Scientist: The target is a DUF3077 domain-containing protein from Pseudomonas: MPQQKTYSPAFDTWVSDFLGVHFRDEGCYDKAVLAAEMLQHSRAVSSSELIEMVRRANAMLALLPGYDHEG

The starting antibody Fv is: VH: EVQLVQSGAEVKKPGASVKVSCKASGYGSVQPFIHWVRQAPGQGLEWIGGIWPNNGLDKYRQKFQGRVTMTADTSTSTVYMELSSLRSEDTAVYYCARRTFMDPSDPDSQVISVWGQGTLVTVSS VL: DVQVTQSPSSLSASVGDRVTITCRSSQSLLNSNGKNDLSWYLHKPGKAPQLLIYEASNRASGVPDRFSGSGSGTDFTLTISSLQPEDFATYYCMQTLYRPYTFGQGTKVEIK

The predicted pose of the binder on its target:
């Protein structure tokens, strides 16, 4: 059976720093994505972690009050 | 180290469409919002809009709604801006641009600082 | 839309002159983190815009210290303390607090 996922310290820190509260505006999404890019560049996160970071940031952006996904 | 490289100059007739590419080099598939800005001859800089390549969502200045389409190809780290129903006043140099951190220890230090070399689009009869 | 108005629209100056350009925003650009979302760019024909100043007063990496920015809220100033030959260009301020993002109309600095 698959083991429970264990994320790197950099991933966990990123989640805490950028996804700890709801996004206030689209600038928060930009900050989260730019930070993820920096971690990818420094190789502090794996490719699978990067995919998950983007997925979580996208989900958080979708919760932004007044945000319209062009439903 | 990040660079944005744009496609070459285009000459178009009124009513045609143009598609300008902007390729990021030096990074993987994750990119921040890619902005598009233009400058017509004798005019200032004008923000058009942009796209988040990682989710495909876009934002446009209202005057461009219905005429501009932005797409992204994450496998090649390339975004595209297509402007349709071209008019002579669309003659301009078109730039793509993106933010970087000015201070890696400060997430608020993100600013538009990396620009493509520009693509001249000429619309003439 | 937030209007950003630069003054002057153009100026003539000599190498060594002190140059001051102002930028006024129709709304405060002070964000919720206490920083102003106002940047200054230098733009020369045939080249991409170059970032000079971010957050109203911070010099971007590699930008000479003769460039400085000041101001907060609605009124901002770019100062070039001693104009050099490479500084003849058009300067733009840009606000990025409110969408759509807007530039000032530009200030062309020409050789006298």
């Amino acid at each position: 059976m698959p083991q429970q996922k264990t994320y790197s310290p950099a991933f966990d820190t990123w989640v805490s720093d950028f996804l700890g509260v709801h996004f206030r505006d689209e600038g928060c999404y930009d900050k989260a994505v730019l930070a993820a890019e920096m971690l990818q560049h420094s190789r502090a996160v794996s490719s699978s972690e990067l995919i998950e970071m983007v997925r979580r940031a996208n989900a958080m952006l979708a919760l932004l009050p007044g945000y319209d996904h062009e439903g | 180290e990040v660079q944005l490289v744009q496609s070459g100059a285009e000459v178009k007739k009124p009513g045609a469409s143009v598609k300008v590419s902007c390729k990021a080099s030096g990074y993987g598939s994750v990119q921040p919002f890619i902005h598009w800005v233009r400058q017509a001859p004798g005019q200032g800089l004008e923000w058009i809009g942009g796209i988040w390549p990682n989710n495909g969502l876009d934002k446009y200045r209202q005057k461009f709604q219905g005429r501009v389409t932005m797409t992204a190809d994450t496998s090649t780290s390339t975004v595209y801006m297509e402007l349709s129903s071209l008019r002579s006043e669309d003659t301009a140099v078109y730039y793509c641009a993106r933010r970087t951190f000015m201070d890696p220890s400060d997430p608020d230090s993100q600013v538009i600082s990396v620009w493509g070399q520009g693509t001249l689009v000429t619309v003439s009869s | 839309d937030v209007q950003v108005t630069q003054s002057p629209s153009s100026l003539s100056a000599s190498v060594g002159d002190r140059v001051t350009i102002t930028c006024r925003s129709s709304q405060s650009l002070l964000n919720s983190n206490g920083k102003n979302d106002l940047s200054w760019y230098l733009h020369k024909p045939g080249k991409a815009p170059q970032l000079l100043i971010y957050e109203a007063s911070n010099r971007a990496s590699g930008v000479p210290d003769r460039f400085s920015g000041s101001g907060s809220g609605t009124d901002f100033t770019l100062t070039i303390s001693s104009l050099q030959p490479e500084d003849f260009a058009t300067y733009y301020c840009m606000q990025t607090l409110y969408r759509p993002y807007t530039f000032g109309q530009g200030t062309k600095v020409e050789i006298k």

All structures and changes in binding described here are predicted, not measured.

With each chain numbered sequentially, what does heavy-chain R98Y do?

Colleague: Predicted binding is reduced. Heavy-chain Arg98, in CDR-H3, forms a salt bridge with target Glu37. Tyrosine lacks the charge for that pairing, which may explain the loss, though the variant cannot be placed reliably on the target.

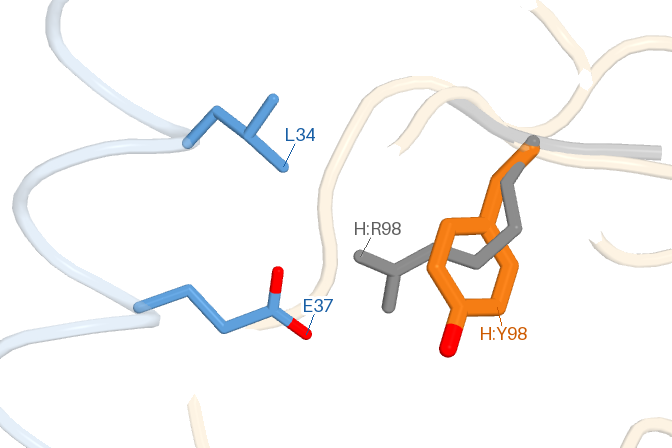
Heavy-chain R98Y is overlaid on the earlier pose near target Leu34 and Glu37, with the old side chain gray, the new one orange and target residues blue. Here and below, any dashes link polar atoms that lie close in one sampled model; the text goes by what most predictions agree on, which may be fewer bonds.

Scientist: What about heavy-chain P32R and T100F with light-chain S32E?

Colleague: That variant comes out far behind in the prediction. Heavy-chain Pro32 in CDR-H1 rests against target Leu34, which heavy-chain Thr100 grazes, while light-chain Ser32 just reaches target Arg24. Larger side chains might crowd the leucine, but without a trustworthy structure or separate variants, the cause stays open.

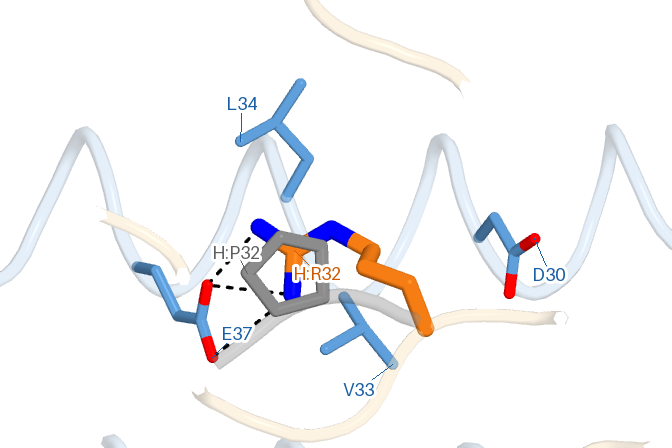
Heavy-chain P32R is shown with target Asp30, Val33, Leu34 and Glu37.

Scientist: And heavy-chain N55D, in CDR-H2?

Colleague: Predicted affinity decreases sharply. The asparagine lightly touches target Tyr29, Asn58 and Leu61. No dependable pose emerges with aspartate, but its size is similar, so negative charge beside this partly hydrophobic patch is the likely problem.

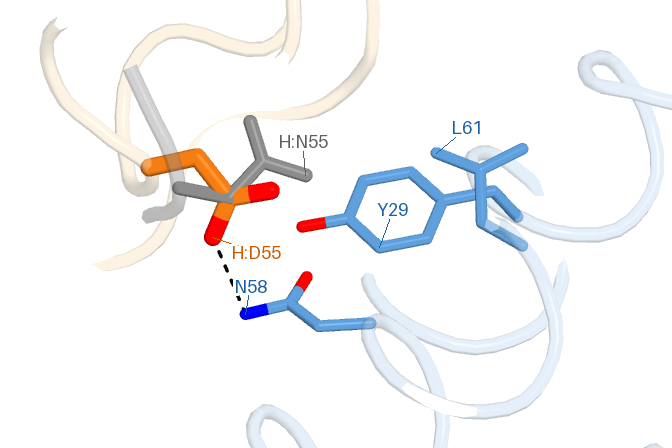
Heavy-chain N55D is shown with target Tyr29, Asn58 and Leu61.

Scientist: How do heavy-chain N55V, R98K, P104M and Q110D fare together?

Colleague: They are predicted to diminish binding. The antibody sits differently, with heavy-chain Val55 against target Leu50 and Val54, and heavy-chain Met104 against target His41. However, the lysine loses arginine's bridge to target Glu37. Heavy-chain Gln110 contacts target Asp30, Lys31 and Leu34, whereas aspartate keeps only the leucine. These losses may outweigh the new packing.

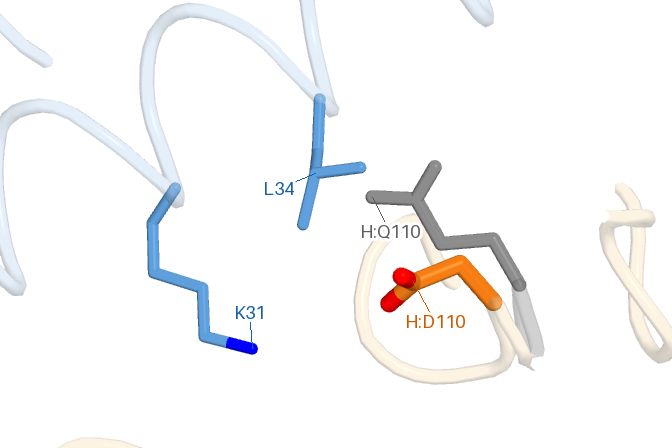
Heavy-chain Q110D appears with target Lys31 and Leu34, with the old binder overlaid on the new pose.

Scientist: What happens with heavy-chain N54H, R98G and P104I plus light-chain R99E?

Colleague: Predicted binding is greatly reduced, and the bound arrangement is uncertain. In the parent sequence, heavy-chain Asn54 meets target Val54, and heavy-chain Pro104 skims target Met38. Heavy-chain Arg98 and light-chain Arg99 pair with target Glu37 and Glu26, respectively. Removing one positive charge and reversing the other plausibly hurts on this acidic surface, though neither effect is isolated.

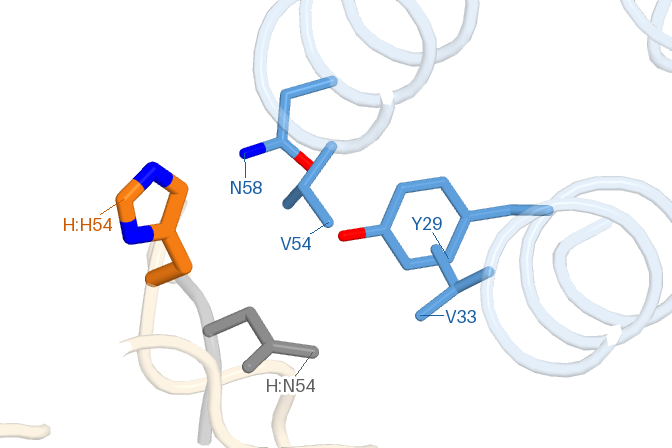
Heavy-chain N54H is shown with target Tyr29, Val33, Val54 and Asn58.

Scientist: And heavy-chain N55A?

Colleague: Predicted binding is improved, and this becomes the parent sequence. Like asparagine, alanine only brushes target Tyr29, Asn58 and Leu61. The gains are nearby: heavy-chain Trp52 and Leu57 reach target Leu61, and heavy-chain Val30 meets target Val33. A small, uncharged side chain may let its neighbors settle closer.

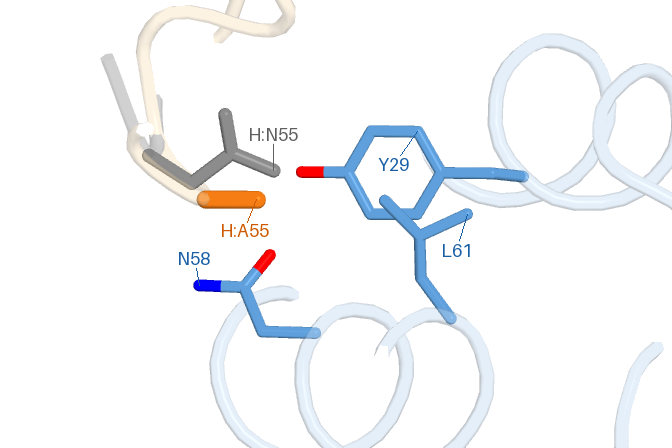
Heavy-chain N55A is shown with target Tyr29, Asn58 and Leu61.

Scientist: What follows from adding heavy-chain Y27T, W52H and K59M?

Colleague: Predicted affinity decreases steeply. In the parent sequence, heavy-chain Tyr27 lies against target Glu37 and His41. Heavy-chain Trp52 contacts target Glu26, Tyr29 and Leu61 and hydrogen-bonds to Asp30, while heavy-chain Lys59 touches target Tyr67 and forms a salt bridge with Glu26. Losing aromatic surface and a charge together may be too much, but the variant has no reliable pose to show this.

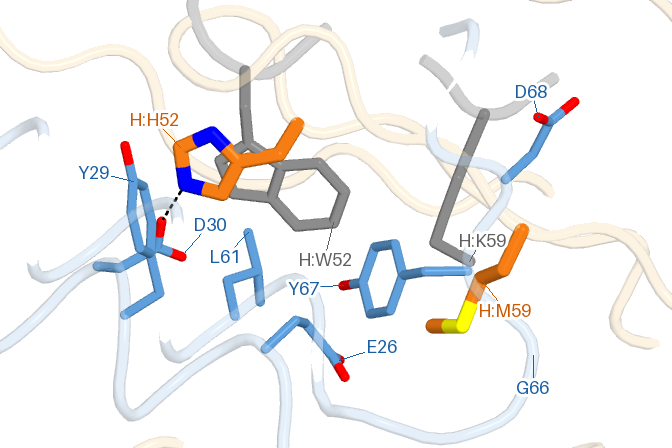
Heavy-chain W52H and K59M are shown with target residues including Glu26, Tyr29, Asp30, Leu61 and Tyr67.

Scientist: What about heavy-chain D58A?

Colleague: It comes out behind in the prediction. This CDR-H2 aspartate grazes target His69, and alanine makes no lasting contact. So small a difference does not explain the result.

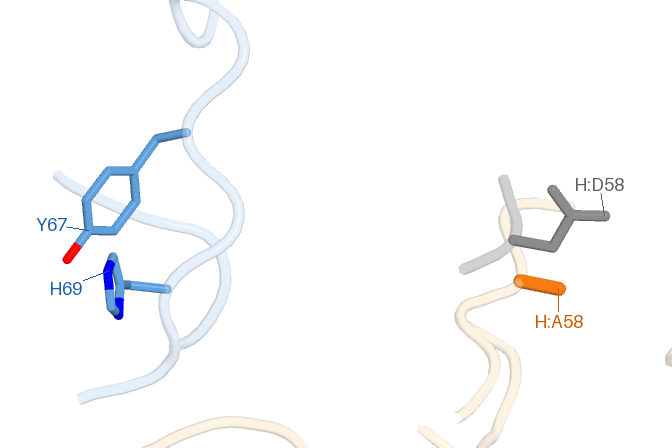
Heavy-chain D58A is shown with target Tyr67 and His69.

Scientist: And heavy-chain G28Y, in CDR-H1?

Colleague: It is predicted to diminish binding greatly. Both residues only skim target Glu37, but neighboring heavy-chain Tyr27 loses its packing there. Heavy-chain Gln110 gains a hydrogen bond to the backbone of target Lys31, and light-chain Arg99 gains packing against target Glu26. Tyrosine may disturb the loop in this pose, though the contacts hardly account for so large a drop.

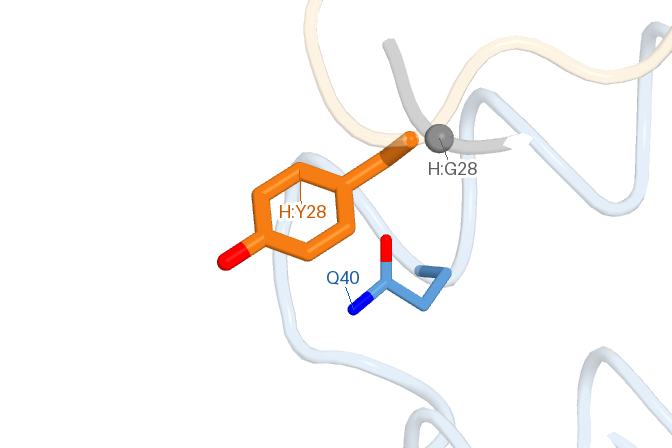
Heavy-chain G28Y is shown with target Gln40.

Scientist: How do heavy-chain D58I, K59R and F101P fare?

Colleague: Predicted affinity increases, and all three enter the parent sequence. The pose shifts, with heavy-chain Arg59 keeping the bridge to target Glu26 but losing lysine's packing. Heavy-chain Ile58 and Pro101 make no stable contact, although the former phenylalanine lay against target Leu34 and Met38. Heavy-chain Arg99 also loses a bridge to target Asp30. These contacts leave the gain unexplained.

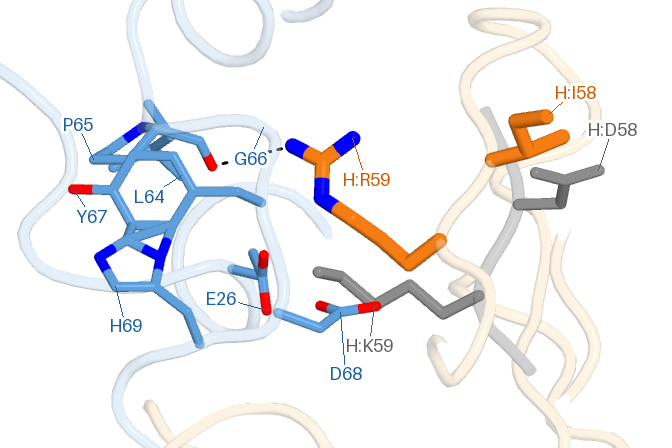
Heavy-chain K59R and D58I are shown with target Glu26 and Leu64 through His69.

Scientist: What about heavy-chain W52A, I58A, R59K and Q110L?

Colleague: Together they are predicted to boost binding, making this the parent sequence. The pose shifts again. Heavy-chain Ala52 keeps only target Tyr29 of tryptophan's partners, while heavy-chain Phe33 gains target Glu26 and Tyr67, and heavy-chain His35 also reaches that glutamate. At heavy-chain position 59, the restored lysine meets target Tyr67 instead of forming arginine's salt bridge.

Heavy-chain Ala58 now makes a backbone-to-backbone hydrogen bond with target Asp68, so alanine's earlier setback here may depend on context. Heavy-chain Leu110 lies against target Asp30, Lys31 and Leu34, where glutamine had come to graze only Gly27 and Asp30. Less bulk in CDR-H2 and a hydrophobic contact from CDR-H3 may allow a closer fit, but no single mutation can take the credit.

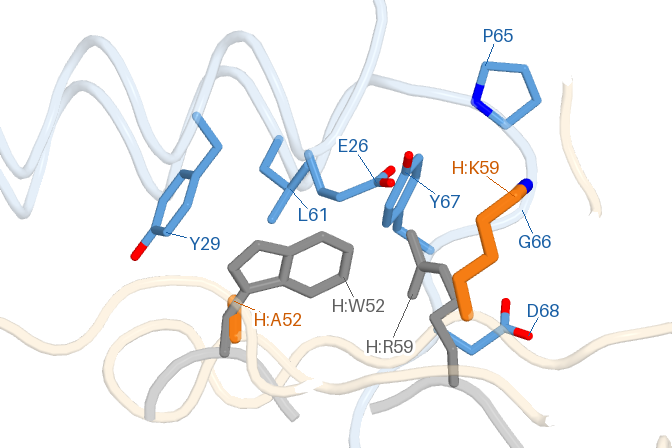
Heavy-chain W52A and R59K are shown with target Glu26, Tyr29, Leu61 and Pro65 through Asp68.

Scientist: And heavy-chain V30I?

Colleague: Predicted binding is essentially unchanged, so valine stays. Isoleucine retains the packing against target Val33, Glu37 and Val54 and the hydrogen bond from its backbone to that glutamate, but loses target Leu50. This patch seems to accept either branched hydrophobic residue.

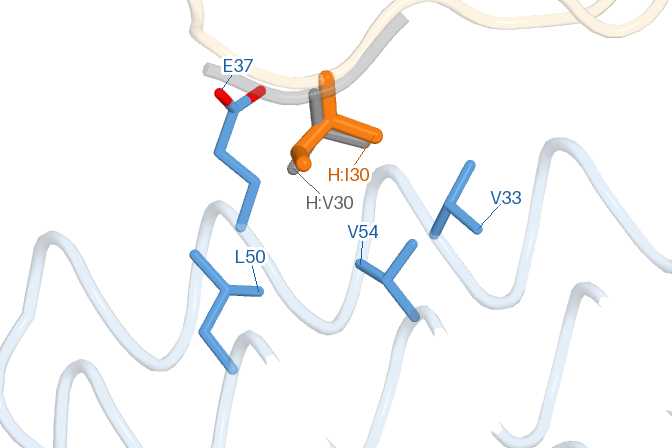
Heavy-chain V30I is shown with target Val33, Glu37, Leu50 and Val54.

Scientist: What does heavy-chain L57N do?

Colleague: Predicted affinity decreases. This CDR-H2 leucine spans the target's helical Leu61 and Ala62 and its loop residues Tyr67, Asp68 and His69. Asparagine keeps only the helix contacts, suggesting that a hydrophobic side chain bridges the two surfaces better.

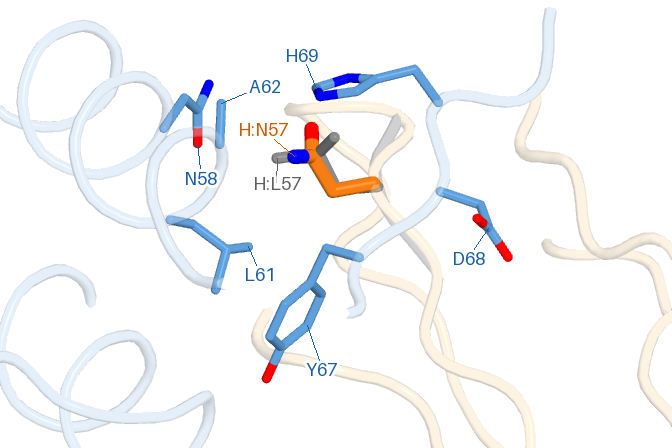
Heavy-chain L57N is shown with target Asn58, Leu61, Ala62, Tyr67, Asp68 and His69.

Scientist: What about heavy-chain S29F with light-chain S32V and R99Y?

Colleague: The variant comes out about level in the prediction and is not carried forward. Heavy-chain Phe29 trades a backbone hydrogen bond to target Glu37 for packing against Leu50, Ile51 and Val54, while light-chain Val32 meets target His22. Light-chain Tyr99 replaces salt bridges to target Asp25 and Glu26 with hydrogen bonds to Glu26 and Tyr67. Elsewhere, target Val54 gains heavy-chain Asn54 but loses heavy-chain Val30. Such exchanges may cancel out.

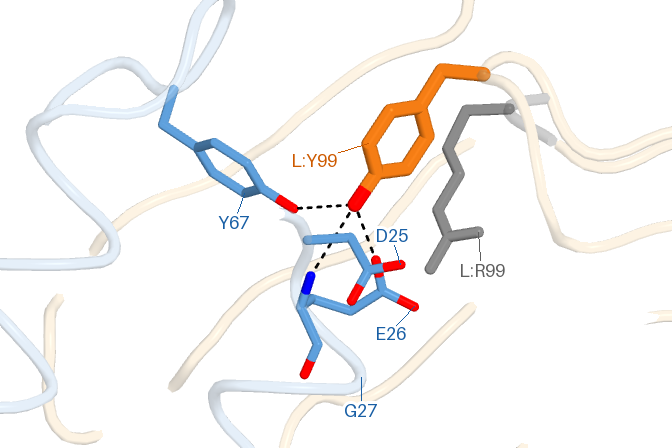
Light-chain R99Y is shown with target Asp25, Glu26, Gly27 and Tyr67.

Scientist: And light-chain R99T alone?

Colleague: Predicted affinity holds roughly steady, and the parent sequence stays. This CDR-L3 position loses its salt bridges, with threonine just reaching target Glu26. Among other rearrangements, heavy-chain Lys59 pairs with that glutamate and heavy-chain Phe33 gains target Tyr29 and Leu61, which may compensate.

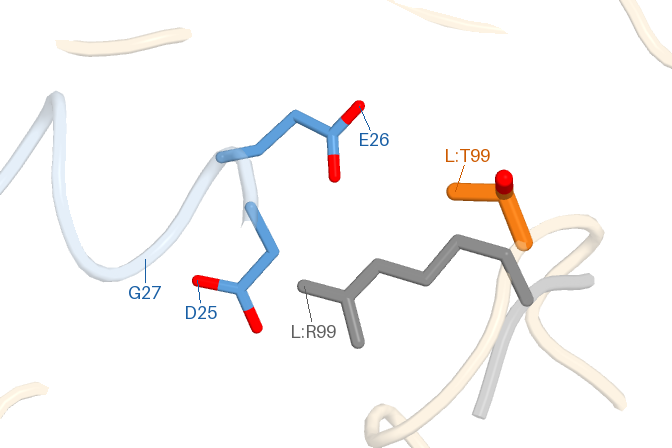
Light-chain R99T is shown with target Asp25, Glu26 and Gly27.

Scientist: How do heavy-chain G28I, P32L and G56R fare?

Colleague: Predicted binding is about the same, so none is kept. Heavy-chain Ile28 has no persistent contact, and heavy-chain Leu32 keeps target Asp30 but loses Leu34. Heavy-chain Arg56 preserves glycine's backbone hydrogen bond with target Glu70 and adds packing and a salt bridge there. Heavy-chain Val30, however, loses target Leu50 and Val54, possibly offsetting the gain.

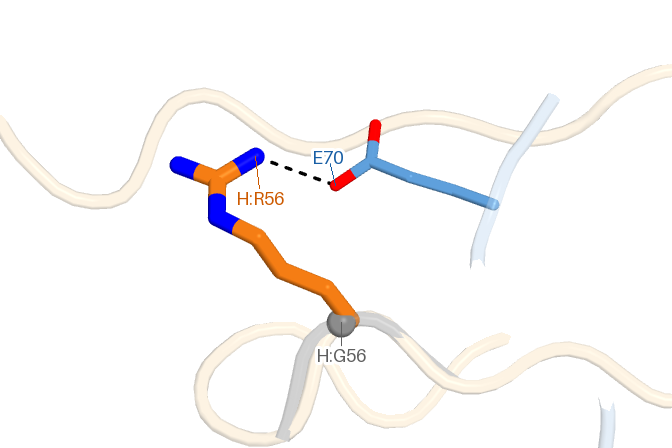
Heavy-chain G56R is shown with target Glu70.

Scientist: Which variant ranks highest overall?

Colleague: The one that differs from the start by heavy-chain W52A, N55A, D58A, F101P and Q110L. It comes out far ahead of the start in the prediction, with a confidently modelled interface.

Its sequence is: VH: EVQLVQSGAEVKKPGASVKVSCKASGYGSVQPFIHWVRQAPGQGLEWIGGIAPNAGLAKYRQKFQGRVTMTADTSTSTVYMELSSLRSEDTAVYYCARRTPMDPSDPDSLVISVWGQGTLVTVSS VL: DVQVTQSPSSLSASVGDRVTITCRSSQSLLNSNGKNDLSWYLHKPGKAPQLLIYEASNRASGVPDRFSGSGSGTDFTLTISSLQPEDFATYYCMQTLYRPYTFGQGTKVEIK

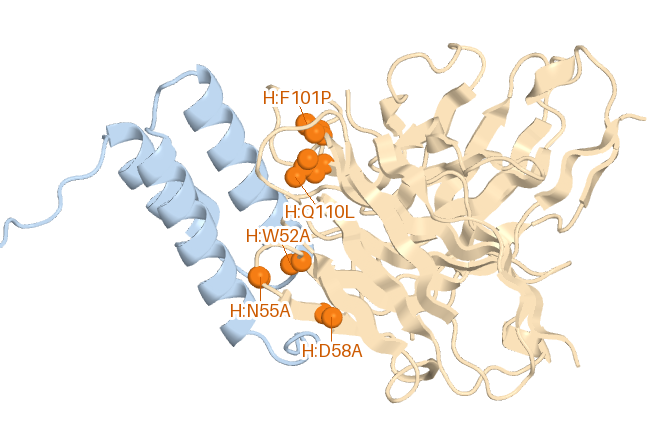
The final complex shows the target in pale blue and the binder in pale orange, with side chains that differ from the start as orange spheres.

Scientist: What does this target want from a binder?

Colleague: The predictions favor an interface carried mainly by the heavy chain, with hydrophobic side chains against the target's helices. Heavy-chain Val30 covers target Val33, Leu50 and Val54, heavy-chain Pro32 and Leu110 meet target Leu34, and heavy-chain Leu57 links target Leu61 to the loop around Tyr67. They also favor a compact CDR-H2: alanine at heavy-chain position 55 and, in combination with other mutations, at 52 and 58, with the backbone hydrogen-bonding to target Asp68 and Glu70.

Complementary charges surround this packing. Heavy-chain Arg99 pairs with target Asp30, heavy-chain Asp108 with target Lys31, and light-chain Arg99 with target Asp25 and Glu26, although that last arginine is replaceable.

In the backgrounds tried, the predictions disfavor aspartate at heavy-chain position 55, asparagine at 57, and tyrosine at 28 or 98. They do not reliably reward extra bulk or another salt bridge, so each side chain is best judged together with its neighbors.